# Nanobody design against an Actinomycetes activator of Hsp90 ATPase-like protein

Target, activator of Hsp90 ATPase-like protein: MSEVGRTQDVGYEVGVSKTFDATLDRVWQHLVSPAGFGTWVGAGARLPSGRGEQYQADDGTTGELRSLHTGDRIRATCRPPGWTHDTTIQLTVRPAAGDRTTVRLHQEWLADAHEREQQREHWRAVMARLEQDLSIPTTE

Starting nanobody, numbered sequentially along the chain: DVQLQASGGGSVQAGGSLRLSCVASQNLSSGWFLGWYRQVPGSQRERVALIHSGVAVYAGSVEGRFTISRDNAKNSIYLQMNNLKPEDSAVYYCRADYDDDYWGQGTQVTVSS

The predicted pose of the binder on its target:
Amino acid sequence: MSEVGRTQDVGYEVGVSKTFDATLDRVWQHLVSPAGFGTWVGAGARLPSGRGEQYQADDGTTGELRSLHTGDRIRATCRPPGWTHDTTIQLTVRPAAGDRTTVRLHQEWLADAHEREQQREHWRAVMARLEQDLSIPTTE
Amino acid sequence: DVQLQASGGGSVQAGGSLRLSCVASQNLSSGWFLGWYRQVPGSQRERVALIHSGVAVYAGSVEGRFTISRDNAKNSIYLQMNNLKPEDSAVYYCRADYDDDYWGQGTQVTVSS
């Protein structure tokens, strides 16, 4: 019964998910790689080496790694460019039928509905870019 | 792991005040996102107030009436609720977020007409 794109957008949070035609291991390795992290967090950003360490993207996005569970989930803070407050983002991977992988991004601590709508559009675009990355054949 | 213990709920008449408290089992530095949520039976939990790095944000329905605050020396989060209305009746939960989500057990607030 929920409107399209609204199942996790109650109040001050937003959720976006997409199922990729790639194995969980391949999706995870991309997400934590410099190229993949740059795609979903922002160009120039790199996954910090440890909990509590910060990242910065070329566009001014900043944040701090809060937890990482290999093959499962990443939690970090995220302050988009021009914003005056932080949010949290969590990216989770789960297996899907046919050796596919569902990736979910959840963002919380948004200030209002305007931020929620802006971030929903942003994360949908991120998912589309990740799909392009993962559609390129890899050498095994 | 962080435990949160909420207290301060009770029954009041409309127009009254209550102060909720939430004590954490460890220090909650400014990097923590801290909040108060409320839930009535049959509804989803909704955020009432948030504080992070000294900046507080409120749901529109409580702005001007509720104040979130923190006391680092006591590892505590507070919600001062003034000019209470019957529609404020709910179980109130504190939340702390850093490396994971942590929730208090809830404290009941009941506002009579």
């Amino acid at each position: 019964m929920s409107e399209v794109g609204r199942t996790q957008d109650v109040g001050y949070e937003v959720g976006v998910s997409k199922t990729f035609d790639a194995t969980l291991d391949r999706v995870w390795q991309h997400l934590v790689s410099p190229a993949g992290f740059g795609t979903w967090v922002g160009a120039g950003a790199r996954l910090p080496s440890g909990r509590g360490e910060q990242y910065q993207a070329d566009d001014g996005t900043t944040g701090e790694l809060r937890s990482l569970h290999t093959g499962d989930r990443i939690r970090a803070t995220c302050r988009p460019p021009g914003w005056t407050h932080d949010t949290t983002i969590q990216l989770t991977v789960r297996p899907a039928a046919g050796d596919r992988t569902t990736v979910r991004l959840h963002q919380e601590w948004l200030a209002d509905a305007h931020e929620r709508e802006q971030q929903r559009e942003h994360w949908r675009a991120v998912m589309a870019r990740l799909e392009q990355d993962l559609s390129i054949p890899t050498t095994e | 792991d962080v435990q949160l213990q909420a207290s301060g709920g009770g029954s009041v008449q409309a127009g009254g005040s209550l102060r909720l408290s939430c004590v954490a089992s460890q220090n909650l530095s400014s990097g923590w996102f801290l909040g108060w949520y409320r839930q009535v039976p049959g509804s989803q939990r909704e955020r009432v107030a948030l504080i992070h790095s000294g900046v507080a944000v409120y749901a529109g329905s409580v702005e001007g009436r509720f104040t979130i605050s923190r006391d680092n020396a006591k590892n505590s989060i507070y919600l001062q609720m003034n000019n209470l209305k019957p529609e404020d009746s709910a179980v109130y939960y504190c939340r702390a977020d850093y490396d994971d989500d942590y929730w208090g057990q809830g404290t009941q607030v009941t506002v009579s007409s």

All structures and binding outcomes described here were computed by a prediction model rather than measured.

Design 1. Gly31→Trp + Phe33→Tyr + Asp97→Leu + Asp99→Gln gave a large predicted loss against the starting nanobody and could not be placed reliably on the target. Originally, Phe33 in CDR1 lay against target Thr77, Asp86, Thr87, Thr88 and Trp109, while the backbones of Gly31 and Asp99 hydrogen-bonded to target Arg66 and Ser67, respectively. Asp97 in CDR3 formed a salt bridge with target Arg75 and hydrogen bonds to Thr88 and Trp109. A leucine side chain can make neither kind of bond, which may explain part of the loss.

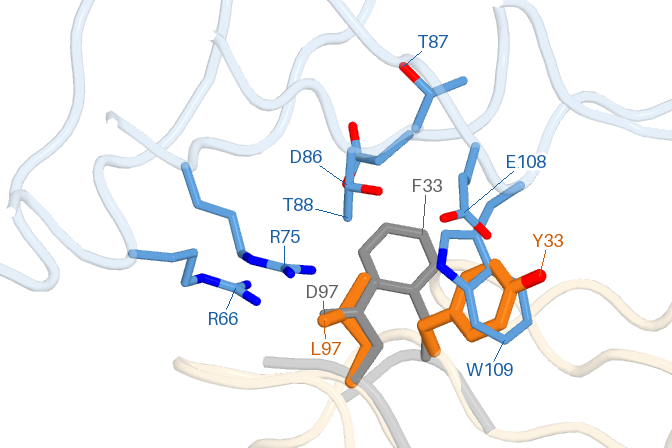
Phe33→Tyr and Asp97→Leu overlaid on the earlier pose, with old side chains gray, new ones orange and target residues, including Arg75, Thr88 and Trp109, blue. Only one of the repeated predictions is pictured each time, with dashes for its possible hydrogen bonds; the text goes by what most predictions agree on, which may be fewer bonds.

Design 2. With Gly35→Leu + Asp99→Thr, predicted affinity fell. Leu35 in CDR1 pressed against target Trp109, which glycine had only grazed, and Thr99 kept the backbone bond to target Ser67 while reaching Arg51. However, the nanobody shifted, and Phe33 and Asp97 both lost contact with target Thr88. The added contacts apparently did not compensate for the disturbed ones.

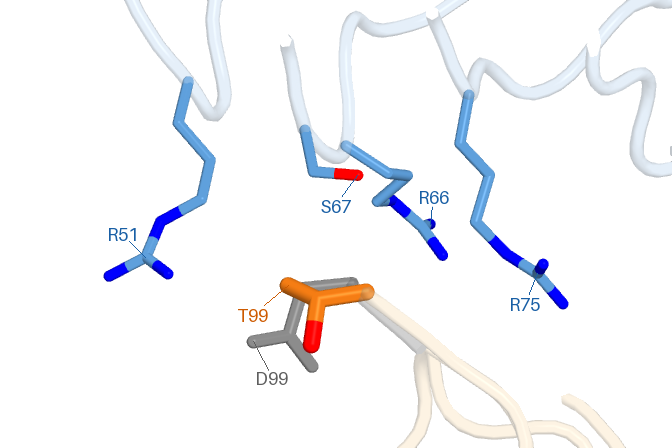
Asp99→Thr with target Arg51, Arg66, Ser67 and Arg75.

Design 3. Phe33→Ser + Arg95→His was far inferior by the score, and its position on the target was uncertain. Serine is too small to cover the surface beneath Phe33. Arg95 in CDR3 had paired with target Glu108 and rested on Trp109, roles that a shorter, mostly neutral histidine would probably fill poorly. Either substitution could have been responsible.

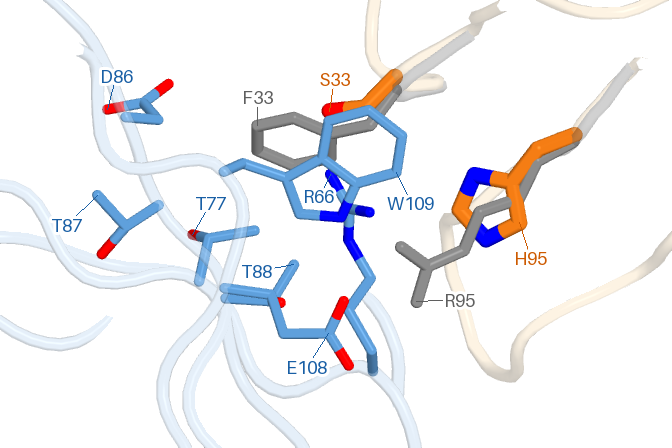
Phe33→Ser and Arg95→His overlaid on the earlier pose, with target Asp86, Thr88, Glu108 and Trp109.

Design 4. Phe33→Ile + Leu34→Phe + Leu50→Tyr + Tyr58→Asn was predicted to diminish binding sharply. Ile33 retained only target Trp109 from the broad patch that phenylalanine had covered. Tyr50 in CDR2 met Trp109 as leucine had, and neither Phe34 nor Asn58 made lasting contact. The pose moved, breaking the salt bridge from binder Asp100 to target Arg75. Reduced coverage at position 33 was a plausible contributor.

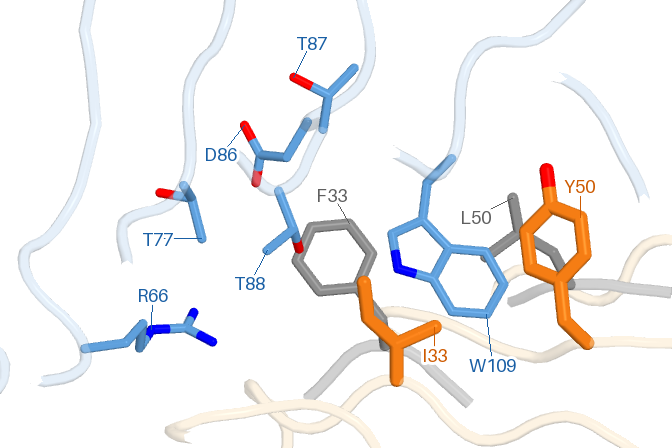
Phe33→Ile and Leu50→Tyr with target Thr77, Asp86, Thr87, Thr88 and Trp109.

Design 5. Gly31→Asp + Tyr58→His + Ala59→Ile + Arg95→Asn was expected to reduce affinity. Asp31 lost the backbone bond to target Arg66, and positions 58 and 59 added little. Asn95 gave up the salt bridge to target Glu108 and only brushed Trp109. In the shifted pose, binder Asp101 paired with target Arg75, but Asp97 came near Glu108, so removing the arginine may have left neighboring acids unbalanced.

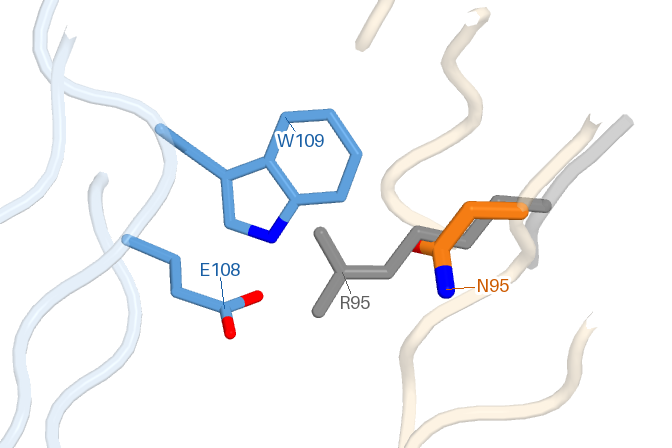
Arg95→Asn with target Glu108 and Trp109.

Design 6. Phe33→Lys + Leu50→Phe produced a predicted gain and replaced the starting nanobody as the best design so far. Lys33 still lay along target Asp86, Thr87 and Trp109, and added a salt bridge to Asp86 and a hydrogen bond to Thr88, despite the nearby positive charge of Arg66. Lysine's hydrocarbon stem and charged tip seem suited to this partly aromatic, partly acidic patch. Phe50 reached target Ala111 as well as Trp109, and as the pose adjusted, His52 in CDR2 gained a hydrogen bond to target Asp86. Both substitutions were carried forward, their separate contributions unknown.

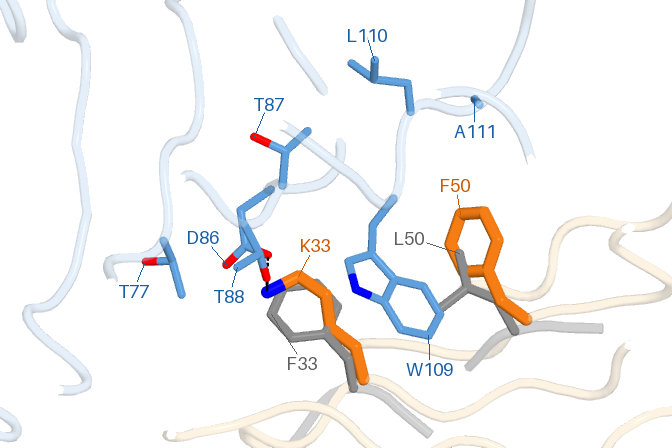
Phe33→Lys and Leu50→Phe with target Asp86, Thr88, Trp109 and Ala111.

Design 7. Predicted affinity dropped steeply with Lys33→Tyr + Val55→Ser, relative to design 6. Tyr33 touched target Trp109 and bonded to the Asp86 backbone, but the salt bridge was gone, as were the hydrogen bonds from binder His52 to Asp86 and from Asp97 to Thr88. Ser55 in CDR2 lost only a marginal contact with target Thr84. Since phenylalanine had fitted at position 33, tyrosine's hydroxyl may have disturbed the polar network there.

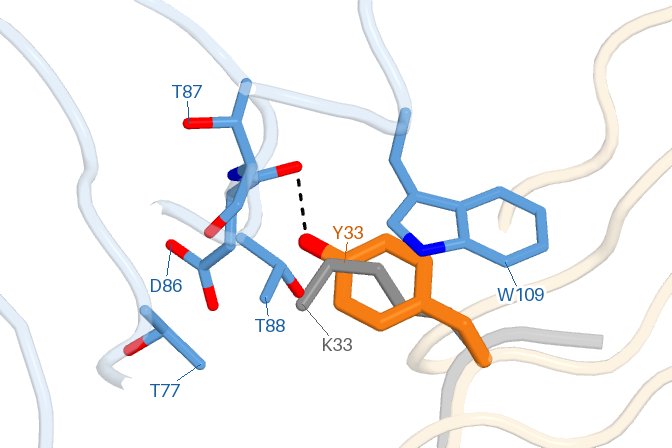
Lys33→Tyr with target Asp86, Thr88 and Trp109.

Design 8. Gly31→Val + Lys33→Glu was predicted to diminish binding greatly, and no dependable complex emerged. Glutamate reversed the charge that had paired with target Asp86, making repulsion likely. Valine may also have restricted the CDR1 backbone where Gly31 had bonded to target Arg66.

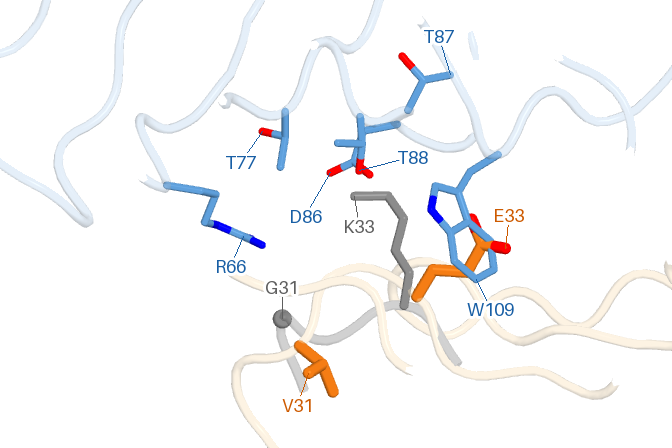
Gly31→Val and Lys33→Glu overlaid on the earlier pose, with target Arg66 and Asp86.

Design 9. A large predicted loss followed Phe50→Tyr + Asp97→Asn + Asp99→Glu + Asp101→Tyr, which left the binding mode unresolved. Asparagine can hydrogen-bond but lacks the charge that Asp97 had offered target Arg75, one possible cause. The design also added a hydroxyl where Phe50 had met target Trp109 and Ala111, and enlarged the CDR3 residues beside Ser67 and Arg75.

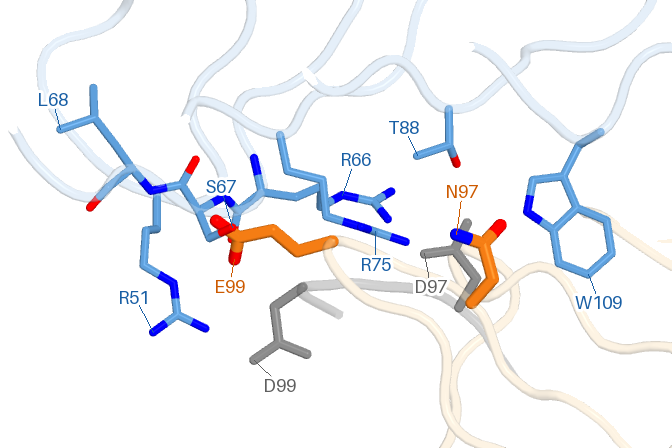
Asp97→Asn and Asp99→Glu overlaid on the earlier pose, with target Ser67, Arg75, Thr88 and Trp109.

Design 10. Tyr98→Glu + Asp99→Gln, both in CDR3, was much inferior by the score and yielded no trustworthy pose. Tyr98 had hydrogen-bonded to target Glu64 and leaned on Arg66. Glutamate removed that ring and could repel Glu64, while Gln99 took a negative charge away from an arginine-rich part of the target.

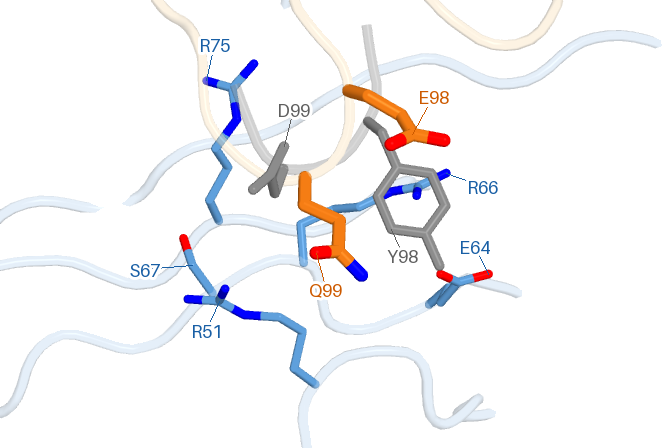
Tyr98→Glu and Asp99→Gln with target Glu64, Arg66, Ser67 and Arg75.

Design 11. Leu34→Val + Arg95→Asn + Asp100→Asn + Asp101→Tyr was expected to reduce affinity severely, and the model could not settle on a placement. In design 6, Leu34 had only skimmed target Trp109, as Asp100 and Asp101 had Arg75. Arg95 had supplied the salt bridge to target Glu108, making its removal the likeliest cause, though not an isolated one.

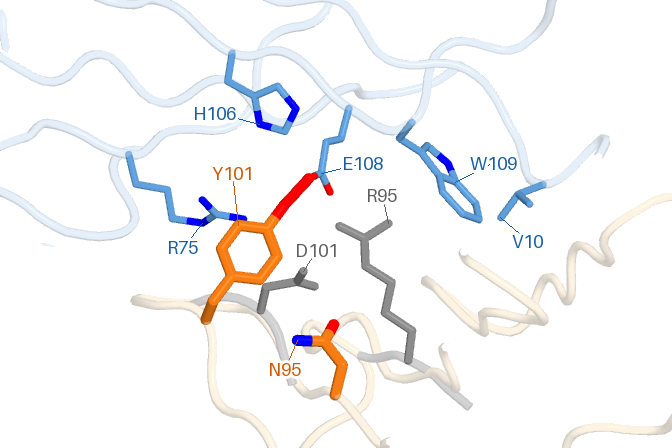
Arg95→Asn and Asp101→Tyr with target Arg75, Glu108 and Trp109.

Design 12. Predicted affinity rose with Lys33→Phe + Asp101→Asn, and this became the best design so far. Phe33 gave up the salt bridge but again covered target Thr77, Asp86, Thr87, Thr88 and Trp109. Asn101 lay loosely beside target Arg75, Glu108 and Trp109. A neutral amide may suit that mixed environment, since Asp101 had been close to the like-charged Glu108 in the starting complex. Yet binder Asp97 and Asp99 lost their hydrogen bonds to Thr88 and Ser67, so the contacts did not fully explain the gain.

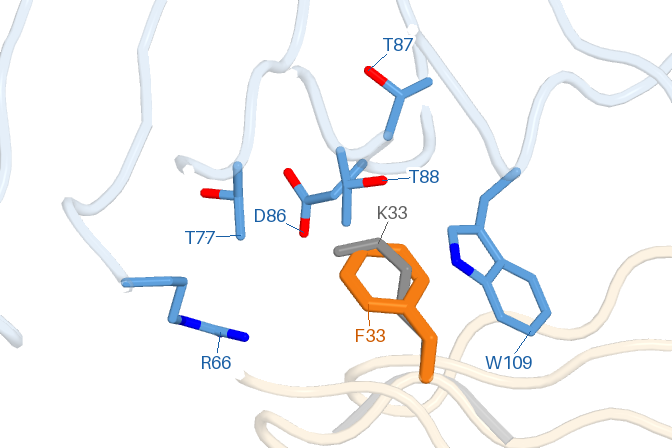
Lys33→Phe with target Thr77, Asp86, Thr87, Thr88 and Trp109.

Design 13. Phe33→Lys + Phe50→Leu + His52→Asn + Val57→Lys was predicted to boost binding over design 12, and all four substitutions were kept. Lys33 restored the salt bridge to target Asp86, and Leu50 touched Val10 as well as Trp109. Asn52 bonded to the target's Asp86 backbone and rested against Trp109, while Lys57 in CDR2 replaced valine's nonpolar contact with a hydrogen bond to the Ala111 backbone.

The pose shifted, costing binder Gly31 its bond to Arg66 and Tyr37 its contact with Val10. Framework Arg47 left the target's Leu110 backbone to lie against Val10 and Gly11 and form a salt bridge with Glu13. The gain may have come from this rearrangement as a whole.

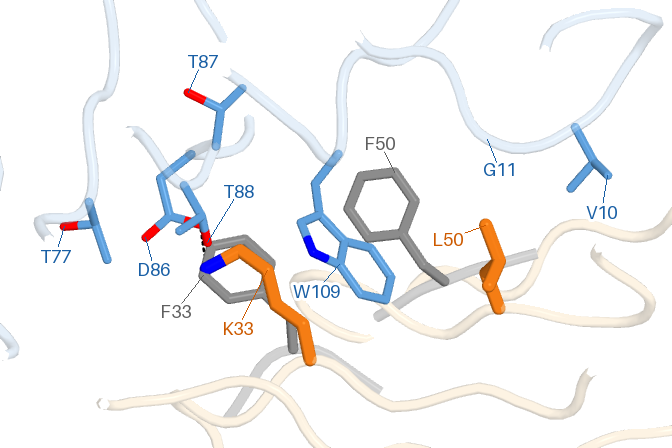
Phe33→Lys and Phe50→Leu with target Val10, Gly11, Asp86 and Trp109.

Design 14. Against design 13, Lys33→Phe + Asn52→Asp brought a large predicted loss, with no reliable placement. It removed the positive partner of target Asp86 and introduced an acid nearby. Aspartate also cannot donate a side-chain hydrogen bond as asparagine can. Phe33 had been compatible with His52, so Asp52, or its combination with Phe33, was the more probable cause.

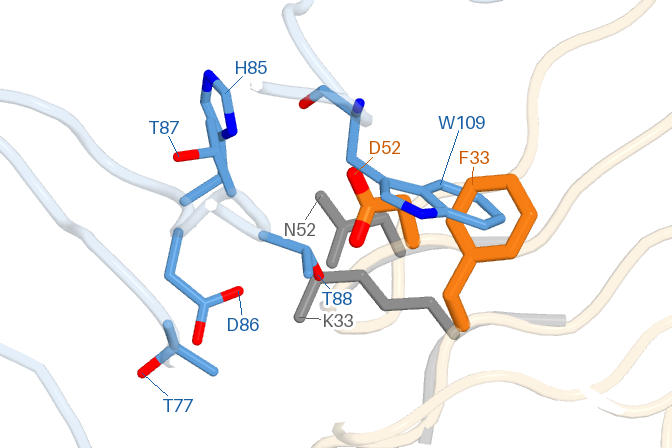
Lys33→Phe and Asn52→Asp overlaid on the earlier pose, with target His85, Asp86 and Trp109.

Design 15. Tyr58→Asn + Asp99→Asn was far inferior to design 13 by the score. Asn58 lost tyrosine's light contact with target Val10, and Asn99 kept the backbone bond to Ser67 but no longer lay against Arg66. Binder Ser53 and Arg95 gained contacts, whereas Arg47 lost its hold on target Val10, Gly11 and Glu13. Tyr58 may have supported that edge of the interface indirectly, or Asp99's charge may have mattered among the target's arginines.

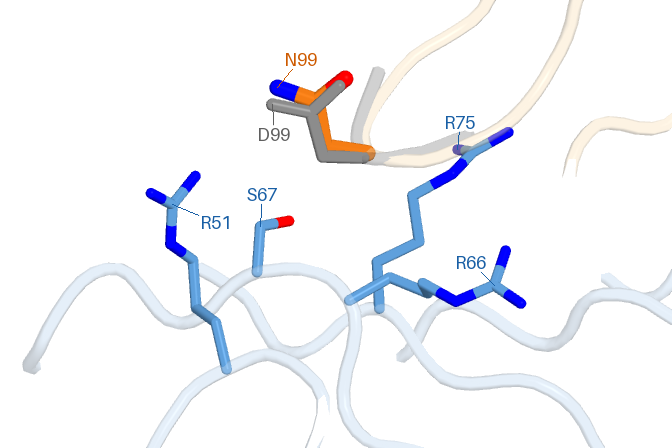
Asp99→Asn with target Arg51, Arg66, Ser67 and Arg75.

Design 13 was the best overall, with a confidently modelled interface and a large predicted gain over the start. Its net substitutions were Phe33→Lys + His52→Asn + Val57→Lys + Asp101→Asn.

Final nanobody: DVQLQASGGGSVQAGGSLRLSCVASQNLSSGWKLGWYRQVPGSQRERVALINSGVAKYAGSVEGRFTISRDNAKNSIYLQMNNLKPEDSAVYYCRADYDDNYWGQGTQVTVSS

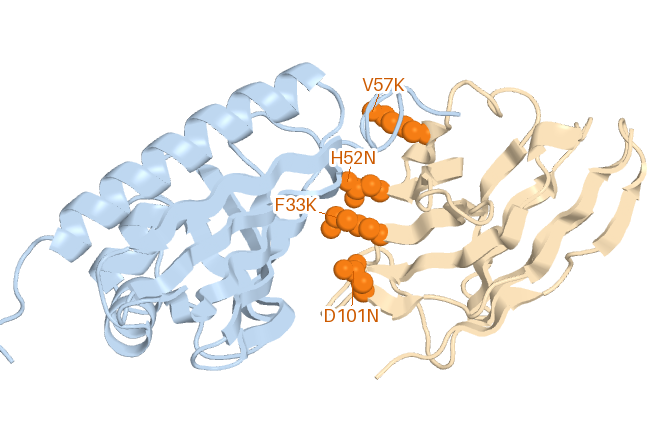
The final complex, with the target pale blue, the nanobody pale orange and side chains that differ from the start as orange spheres.

The predictions favored surrounding target Trp109 with binder positions 33, 50, 52, 95 and 97. Position 33 suited lysine, which paired with target Asp86, or phenylalanine, which covered more surface, depending on the other substitutions. Position 50 suited hydrophobic leucine or phenylalanine, and position 52 a hydrogen-bond donor facing Asp86. At the edge, the best design used Lys57 against the target's Ala111 backbone and Arg47 against Glu13.

In CDR3, the predictions favored complementary chemistry: Arg95 for target Glu108, Asp97 for Arg75, Tyr98 for Glu64 and Arg66, and Asp99 beside Arg66 and Ser67. Neutral Asn101 hydrogen-bonded to Arg75 in the final complex.

Because substitutions were always combined, the cautions are inferences. The predictions argued against acids at binder positions 33 and 52, against serine, isoleucine or tyrosine at 33, and against tyrosine at 50 or 101. Every design that replaced Gly31, Tyr58, Arg95, Asp97, Tyr98 or Asp99 also gave a predicted loss.